The target was a GntR-family transcriptional regulator from Parasphaerochaeta coccoides; the sequence shown may be one domain of it.

Target sequence: MLRIFYKKDERQLYTSSGKKNLLTVNSLTNQTYDLIKEDILTGRICWNERLDIPQLSERFGVSRSPIIKAIEKLEHENLVVIIPNKGSFVVCPTEKDINEAYEIRVMVEETNCELAFQKNREKLIKELDDIEQEKKRNREKGWNYDYMLYYDRLFHNAIASCADNQQLYKIYTSVRCQTDLFMSKSSITRNESIPIEYSHDTILENLKKEDLSSVLRLMRVHLRQNFNDSILALNKYLAKTKDM

Starting nanobody, with both chains numbered sequentially from their first residue: QVQLQESGGGLVQAGGSLRLSCAASERISSSYIMGWFRQGPGKEREFAAAISLSGGSTYYADSVKGRFTISRDNDKNTVYLQMNSLKPDDTAVYYCAARRDAGGFFIRDEQFYAYWGQGTQVTVSS

This is the structural model for those sequences.
Amino acid sequence: MLRIFYKKDERQLYTSSGKKNLLTVNSLTNQTYDLIKEDILTGRICWNERLDIPQLSERFGVSRSPIIKAIEKLEHENLVVIIPNKGSFVVCPTEKDINEAYEIRVMVEETNCELAFQKNREKLIKELDDIEQEKKRNREKGWNYDYMLYYDRLFHNAIASCADNQQLYKIYTSVRCQTDLFMSKSSITRNESIPIEYSHDTILENLKKEDLSSVLRLMRVHLRQNFNDSILALNKYLAKTKDM
Amino acid sequence: QVQLQESGGGLVQAGGSLRLSCAASERISSSYIMGWFRQGPGKEREFAAAISLSGGSTYYADSVKGRFTISRDNDKNTVYLQMNSLKPDDTAVYYCAARRDAGGFFIRDEQFYAYWGQGTQVTVSS
């Protein structure tokens, strides 16, 4: 069940019109957080780019308070760095950051595959098949980077969910968030072709064959390609900023 | 089979209120984010509101913030849109829609909503 990768705030479950001021502030902060995070992870706000609070306030139709709170949440997730008296900036990774994050992501994703295969094999295969069928249908309606990112998250999150280990899920979501940031400046943009990465279908085919060894190998290849794209994007970014 | 069914549309005077309901199958109600889109005369369909699976996060278009409230009752497999302070510009066919739970990511993008109701007409007279 995909909802297990989203933590509930039990204090928000009873929010009614009777607690109007508290609910309004929390809801605006959550919406603002989601919108800024989407912009960061899709590359609409780039590495080292300053978060322009007046512009965001105008664009989202909210005051400064929910924006500031949203930025603090993004900083805690290592997507933004807050520099006192200078502003808030999207994190730009080093090559070391990318290498270390993908070392962790490979280990976590392989373990997710193993546990999901052991504990929830039938459920996993059904959920991934449903996701891939929806992806195929939705591709006919439009294709862009947002499409690719959405379905990639659904695929990997389903595996992590079926691993049925909440502590592992927390580690997975943390490292996933970082590697998504690193991919945001790859050769893939919202206007470029879909990446040559077609391995989701192949991973699913091997899950259906109950061939865990091939699943693990294909996952490693998939993640290595993402790593290489992130490094290439970083090198291109550094080359451009050097010429400036 | 019908997976989403809207009800509660009708004619209402400006300044009035109306409550829309969307009955969902148990599968959709238990696993999907639910939302409302609307299409006014001669306009493109647009996002109005969405609510997370838990009900803890709600999302609104700027044009309806403060006037509309989305809620869900998972025991009844139903999502509600309470519409207050209605204006003639709110006249539209209102569609219930559902998508897979990826949190608030692309919440306003209709291309990711996989299931849609037939729509219910809301008309606001001056």
């Amino acid at each position: 069940m995909l909802r297990i990768f989203y933590k509930k705030d039990e204090r928000q479950l009873y929010t009614s019109s009777g607690k109007k001021n508290l609910l309004t502030v929390n809801s605006l902060t959550n919406q603002t957080y989601d919108l800024i995070k989407e912009d960061i992870l899709t590359g609409r706000i780039c590495w080292n780019e300053r978060l322009d609070i007046p512009q965001l306030s105008e664009r989202f139709g909210v005051s400064r308070s929910p924006i500031i709170k949203a930025i603090e949440k993004l900083e805690h997730e290592n997507l933004v760095v807050i520099i006192p008296n200078k502003g808030s900036f999207v994190v730009c990774p080093t090559e070391k950051d990318i290498n270390e994050a993908y070392e962790i992501r490979v280990m976590v994703e392989e373990t997710n595959c193993e546990l999901a295969f052991q504990k929830n094999r039938e459920k996993l295969i059904k959920e991934l098949d449903d996701i891939e069928q929806e992806k195929k249908r939705n591709r006919e309606k439009g294709w862009n980077y947002d499409y690719m990112l959405y379905y990639d998250r659904l695929f990997h999150n389903a595996i992590a969910s079926c691993a049925d280990n909440q502590q592992l899920y927390k580690i997975y979501t943390s490292v996933r968030c970082q590697t998504d940031l690193f991919m945001s400046k790859s050769s893939i943009t919202r206007n470029e072709s879909i990446p040559i990465e077609y391995s989701h279908d192949t991973i699913l085919e091997n899950l259906k064959k109950e061939d865990l060894s091939s699943v693990l190998r294909l996952m490693r290849v998939h993640l290595r390609q993402n790593f290489n794209d992130s490094i290439l994007a970083l090198n291109k970014y550094l080359a451009k900023t050097k010429d400036m | 089979q019908v997976q989403l069914q809207e009800s509660g549309g009708g004619l209402v005077q400006a300044g009035g209120s109306l409550r829309l309901s969307c009955a969902a199958s148990e599968r959709i109600s238990s696993s999907y984010i639910m939302g409302w889109f609307r299409q006014g005369p001669g306009k493109e369909r647009e996002f109005a509101a969405a609510i997370s699976l838990s009900g803890g996060s709600t999302y609104y278009a700027d044009s309806v913030k403060g006037r509309f409230t989305i809620s869900r009752d998972n025991d009844k497999n139903t999502v509600y849109l309470q519409m207050n302070s209605l204006k003639p510009d709110d006249t539209a066919v209102y569609y219930c829609a559902a998508r897979r739970d990826a949190g608030g990511f692309f919440i306003r993008d209709e291309q990711f909503y996989a299931y849609w109701g037939q729509g219910t007409q809301v008309t606001v007279s001056s």

Every structure and every verdict on binding below was computed from predicted models; nothing was measured in the laboratory.

The first mutant carried two CDR3 mutations on the starting design, R100→W and Q111→Y. With them, the binder likely ranked far below the incumbent, which was retained. In the incumbent, R100 formed a salt bridge with target E134 and lay against target I131 and L154, while the backbone of Q111 hydrogen-bonded to target N138. The mutant's pose was not predicted reliably, so its new contacts cannot be read. Tryptophan is large and uncharged and cannot replace the salt bridge, which may have contributed to the predicted loss, but the two mutations were not separated.

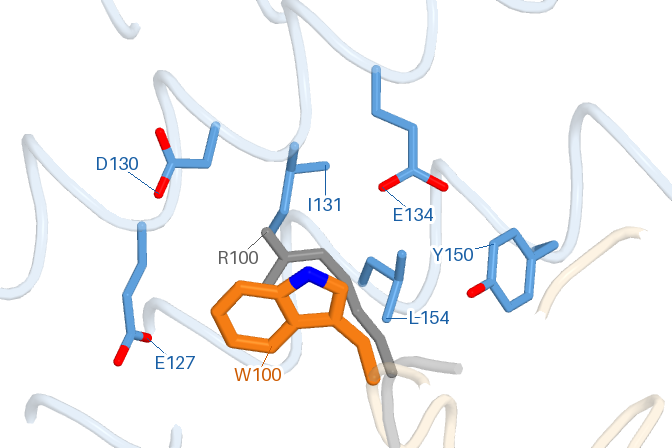
Close-up of R100→W, with the old side chain in gray, the new one in orange and target residues E127, D130, I131, E134, Y150 and L154 in blue. Each close-up shows one of several predicted models, with close polar atoms joined by dashes; only those that persist from model to model count as bonds in the text.

The next mutant carried F112→L, near the end of CDR3, on the same starting design. In terms of predicted binding, it was neither a gain nor a loss relative to the incumbent, which stayed in place. F112 had sat against three target tyrosines, Y147, Y150 and Y151, and L112 touched the same three. Nearby, binder D109 moved from an unfavorable position close to target D146 to a hydrogen bond with Y147, and Q111 gained contact with target K141. Leucine is smaller than phenylalanine but still hydrophobic, which probably explains why the tyrosine contacts survived the change.

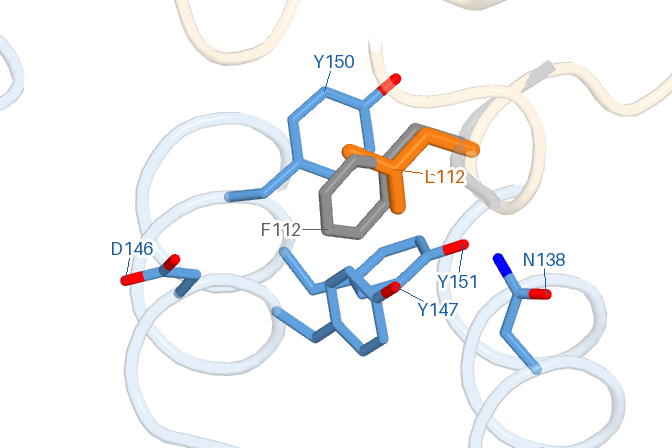
Close-up of F112→L, with target residues N138, D146, Y147, Y150 and Y151.

G104→S was then tested, again on the starting design, in the middle of CDR3. Under this mutation, binding to the target was predicted to be worse, and the incumbent was kept. G104 had made only marginal contact with target D34 and E38. S104 hydrogen-bonded to D34 and rested against it, and Q111 gained contact with Y147. On paper these are additions, so the contacts do not explain the poorer predicted result.

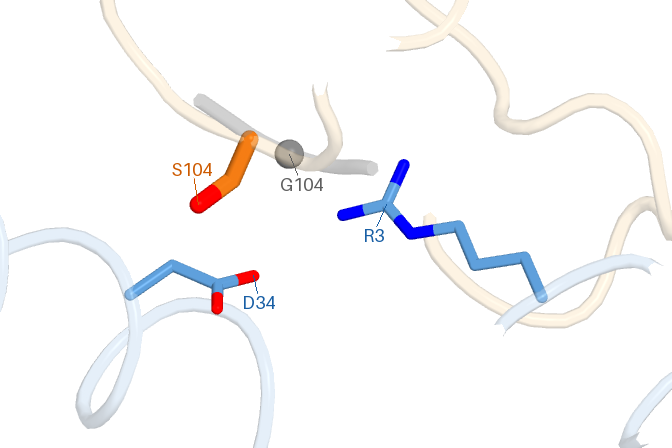
Close-up of G104→S, with target residues R3 and D34.

Two further CDR3 mutations, R99→I and F106→R, were evaluated together on the starting design. This binder was predicted to bind much more weakly than the incumbent, which remained unchanged. R99 had only grazed target Y150. F106 was far more embedded: its side chain touched target E38, T42, D146, L149 and Y150, and its backbone hydrogen-bonded to E38. No dependable pose was predicted for the mutant. Replacing an aromatic ring with a charged, flexible chain probably sacrificed hydrophobic contact with L149 and Y150, although the share owed to R99→I is unknown.

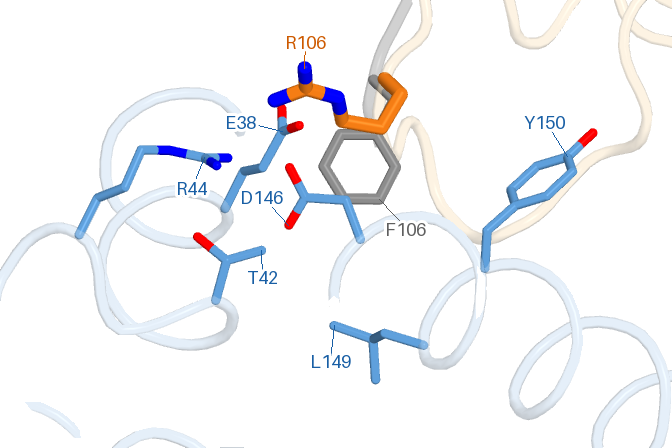
Close-up of F106→R, with target residues E38, T42, R44, D146, L149 and Y150.

The following mutant moved to CDR2, with Y59→H on the starting design. Introducing this mutation was predicted to increase the binder's affinity for the target, and the mutant became the incumbent. Y59 had contacted target Q31 and D34 and hydrogen-bonded to D34; H59 kept all of these interactions. Elsewhere, S57 gained a hydrogen bond to D34, and A102 gained a backbone hydrogen bond to target R153 along with contact to L154. Histidine is smaller than tyrosine and can carry a positive charge, so it may suit the acidic D34 better.

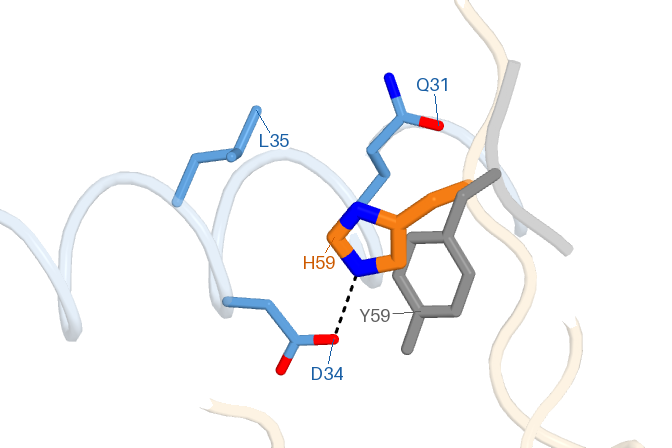
Close-up of Y59→H, with target residues Q31, D34 and L35.

G104→S was tried a second time, now on the incumbent carrying H59. With it, the binder likely ranked far below the incumbent, and the mutation was not carried forward. As before, S104 replaced glycine's slight contact with target D34 by a hydrogen bond and closer contact. This time R99 lost its contact with target Y150. That loss fits the direction of the prediction but seems too small to account for the size of the drop, which the contacts leave largely unexplained.

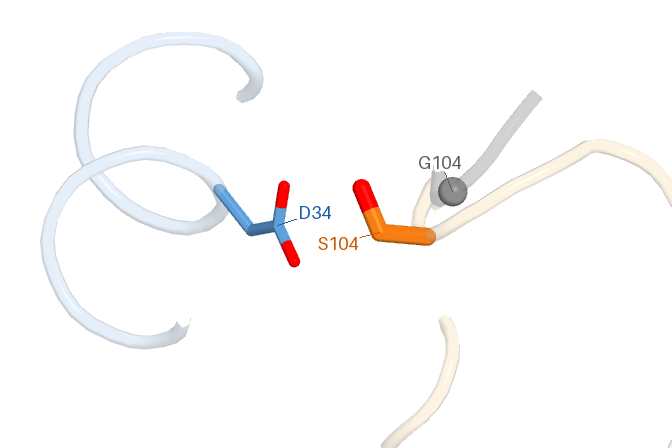
Close-up of G104→S on the design carrying H59, with target residue D34.

D109→L, also in CDR3, was next placed on the incumbent. In terms of predicted binding, it was neither an improvement nor a step backward, and the incumbent stood. D109 had lain close to target E38 and D146, both of which share its negative charge. L109 made no lasting contact with the target. A plausible reading is that the mutation removed a mild repulsion without putting anything attractive in its place.

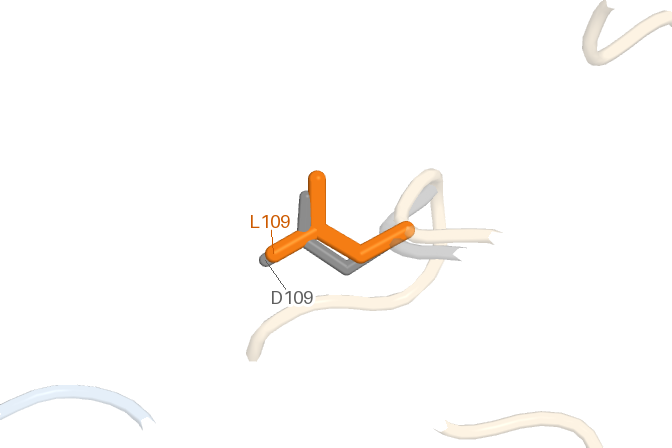
Close-up of D109→L, where no target residue is close enough to be drawn.

R108→Y followed, in the same loop, on the incumbent. Under this mutation, binding to the target was predicted to be worse, and the incumbent was retained. Both R108 and Y108 lay against target L35, so the local contact persisted. The binder as a whole shifted, however. Three CDR2 hydrogen bonds disappeared, from S57 and H59 to target D34 and from T58 to target S27, while F112 gained a backbone hydrogen bond to Y150. The lost polar contacts probably outweighed the one gained.

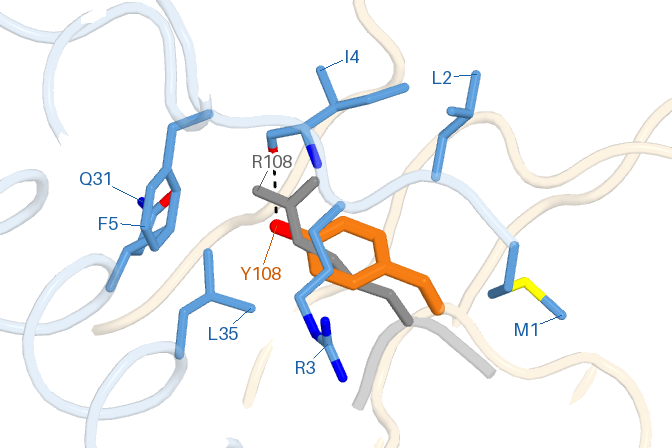
Close-up of R108→Y, with target residues M1, L2, R3, I4, F5, Q31 and L35.

A mutant with four mutations, H59→T, R99→F, R100→Y and G103→W, was evaluated on the incumbent. This binder was predicted to bind much more weakly than the incumbent, which was left as it was. In the incumbent, H59 hydrogen-bonded to target D34, R99 lay against Y150, and R100 formed salt bridges with target E127 and E134 while also touching I131 and L154. G103 barely met R153 and N157. The mutant's placement was not predicted with confidence. Two arginines were lost at once, and neutral tyrosine cannot restore the salt bridges of R100; this may have mattered, but no single mutation can be blamed.

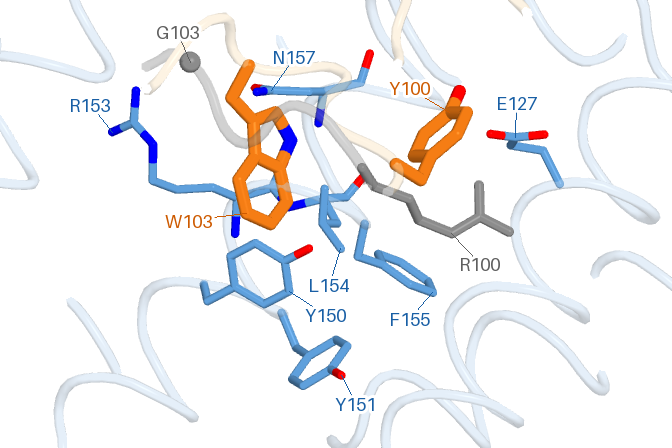
Close-up of R100→Y and G103→W, laid onto the earlier design's pose, with target residues E127, Y150, Y151, R153, L154, F155 and N157.

Position 108 was revisited with R108→I on the incumbent. Introducing this mutation was predicted to decrease the binder's affinity for the target, and the incumbent was kept. I108 lost the contact with target L35 that R108 had made. The pose shifted again, and with it went the hydrogen bond from T58 to target S27 and the contact between R99 and Y150. F105 gained contact with target T42, and D109 moved away from D146. Since Y108 had kept L35 and was also predicted to fare worse, contact with L35 alone was evidently not enough; the loss of the T58 hydrogen bond was common to both mutants.

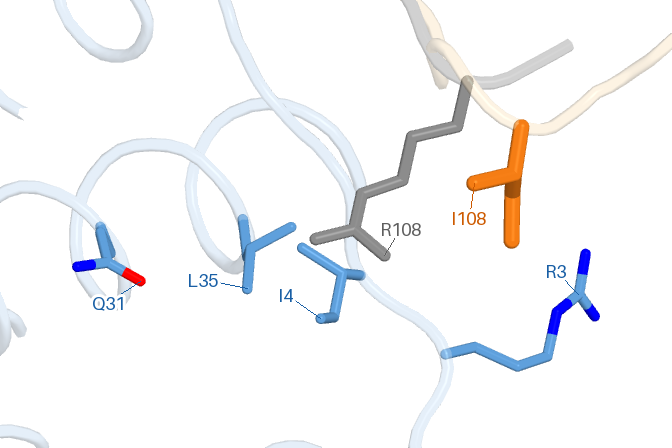
Close-up of R108→I, with target residues R3, I4, Q31 and L35.

Four CDR3 mutations were next combined on the incumbent: G104→S, F105→L, D109→L and F112→L. With them, the binder likely ranked above the incumbent, and all four were carried forward. S104 again hydrogen-bonded to target D34. L105 kept contact with target L149 and R153, exchanging K37 and L41 for E38. L109, which had touched nothing when introduced alone, now rested against Y147. L112 stayed on Y147 and Y150 but left D146, and Q111 gained hydrogen bonds to N138. The added hydrophobic contact at 109 may have helped. The predicted gain belongs to the combination, however: G104→S had been unfavorable alone, D109→L and F112→L had been neutral alone, and F105→L had not been tested separately.

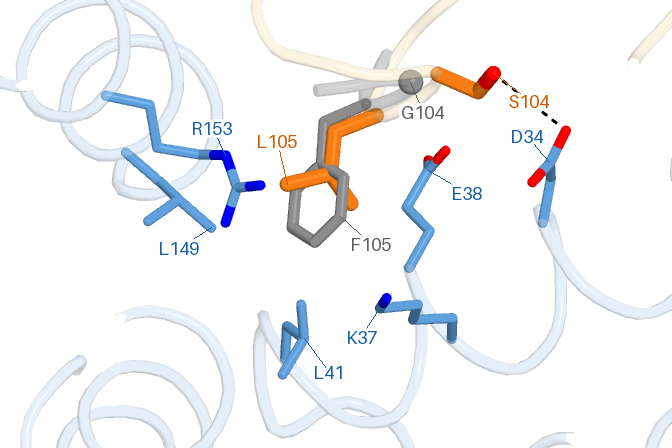
Close-up of F105→L and G104→S, with target residues D34, K37, E38, L41, L149 and R153.

G55→D, in CDR2, was then introduced into the new incumbent. In terms of predicted binding, it was neither a gain nor a loss, and the incumbent was unchanged. Neither G55 nor D55 made lasting contact with the target. Even so, three hydrogen bonds vanished: the backbone bond from G56 to target N30, and those from S57 and S104 to target D34. The contacts do not show why these losses carried no predicted cost.

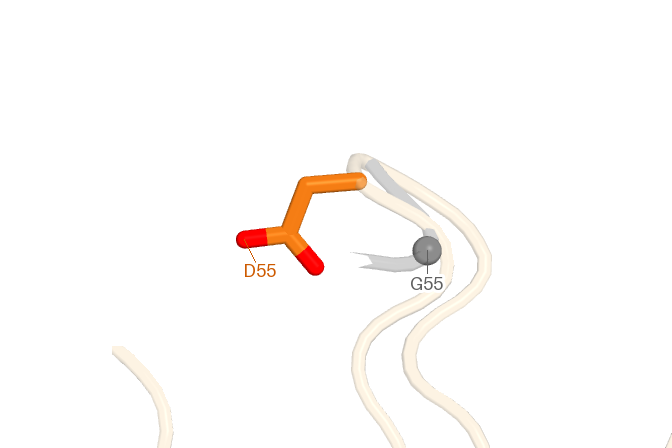
Close-up of G55→D, where no target residue is close enough to be drawn.

The next mutant paired S31→N in CDR1 with S104→R in CDR3 on the incumbent. Under these mutations, binding to the target was predicted to be better, and both were carried forward. S31 had made no lasting contact with the target, and N31 came only within slight contact of E127. At 104, the hydrogen bond to target D34 gave way to a salt bridge with the same residue, and A102 gained contact with R153. Hydrogen bonds from G56, S57 and Q111 were lost. The opposite charges of R104 and D34 offer the likeliest explanation, though S31→N was never tested apart from it.

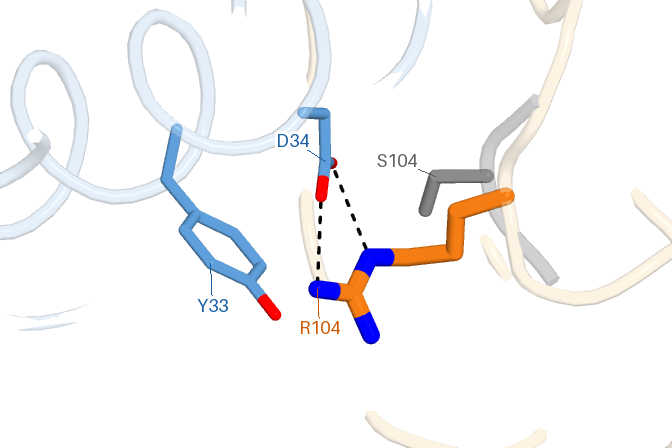
Close-up of S104→R, with target residues Y33 and D34.

A further set of four mutations, T58→S, G103→A, Q111→Y and L112→T, was evaluated on the incumbent. This binder was predicted to bind much more weakly than the incumbent, which was retained. S58 lost the hydrogen bond from T58 to target S27. A103 brushed R153 much as glycine had, and Y111 kept contact with Y147. T112 lost Y147 and Y151, holding only Y150, to which its backbone now hydrogen-bonded; L109 also left Y147. Threonine is smaller and more polar than leucine, which probably thinned the hydrophobic contact with the tyrosines, but the four effects cannot be separated.

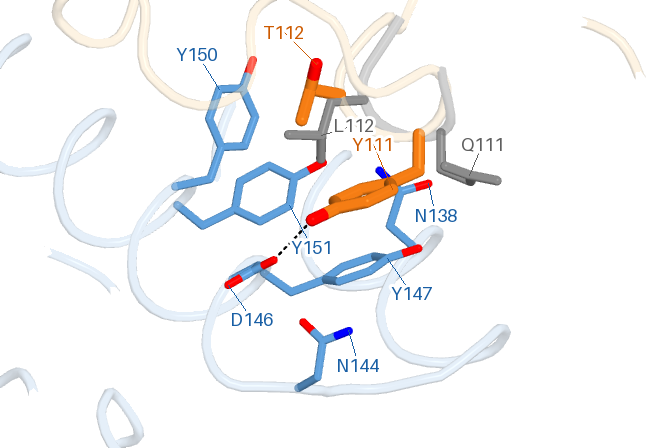
Close-up of Q111→Y and L112→T, with target residues N138, N144, D146, Y147, Y150 and Y151.

The best design overall was therefore the mutant that introduced N31 and R104. It differed from the starting nanobody at six positions, S31→N, Y59→H, G104→R, F105→L, D109→L and F112→L, and was predicted to bind far better, with a confidently modelled interface.

Final sequence: QVQLQESGGGLVQAGGSLRLSCAASERISSNYIMGWFRQGPGKEREFAAAISLSGGSTHYADSVKGRFTISRDNDKNTVYLQMNSLKPDDTAVYYCAARRDAGRLFIRLEQLYAYWGQGTQVTVSS

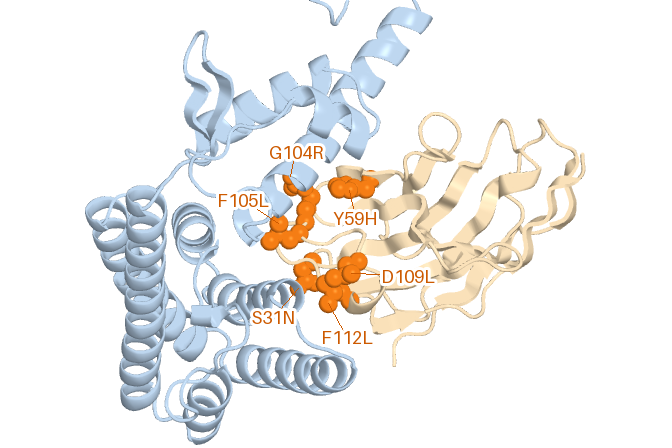
The whole final complex, with the target in pale blue, the binder in pale orange and the side chains that differ from the start as orange spheres.

Taken together, the predictions favored a binder whose CDR3 supplied most of the interface and whose CDR2 anchored one edge. Around target D34, they favored polar or positively charged side chains: histidine at 59, and arginine at 104 in the combination that contained it. Serine at 104 was unfavorable alone on two backgrounds, so a new hydrogen bond there was no guarantee of a predicted improvement.

Against target Y147, Y150 and Y151, position 112 called for a hydrophobic side chain. Phenylalanine and leucine were equivalent when compared directly, whereas threonine appeared only in a combination predicted to be much weaker. Leucine was tolerated at 109 and accompanied a predicted gain once it reached Y147. F106 filled a mostly hydrophobic site near L149 and Y150, and its aromatic ring seems worth keeping, although arginine there was tested only alongside another mutation.

R100 faced the acidic residues E127 and E134, where a positive charge is the natural match; both neutral aromatic replacements occurred in combinations predicted to be much weaker. R108 is best left alone, since tyrosine and isoleucine were each predicted to be unfavorable as single mutations. T58 also merits keeping for its hydrogen bond to S27, which was missing from both R108 mutants and from the combination containing S58.

The predictions advised against replacing R108 and, less certainly because the evidence came from combinations, against removing the arginine at 100 or placing a charge at 106. They also showed that counting new contacts is an unreliable guide: some mutants gained interactions and were still predicted to fare worse, while another lost several at no predicted cost.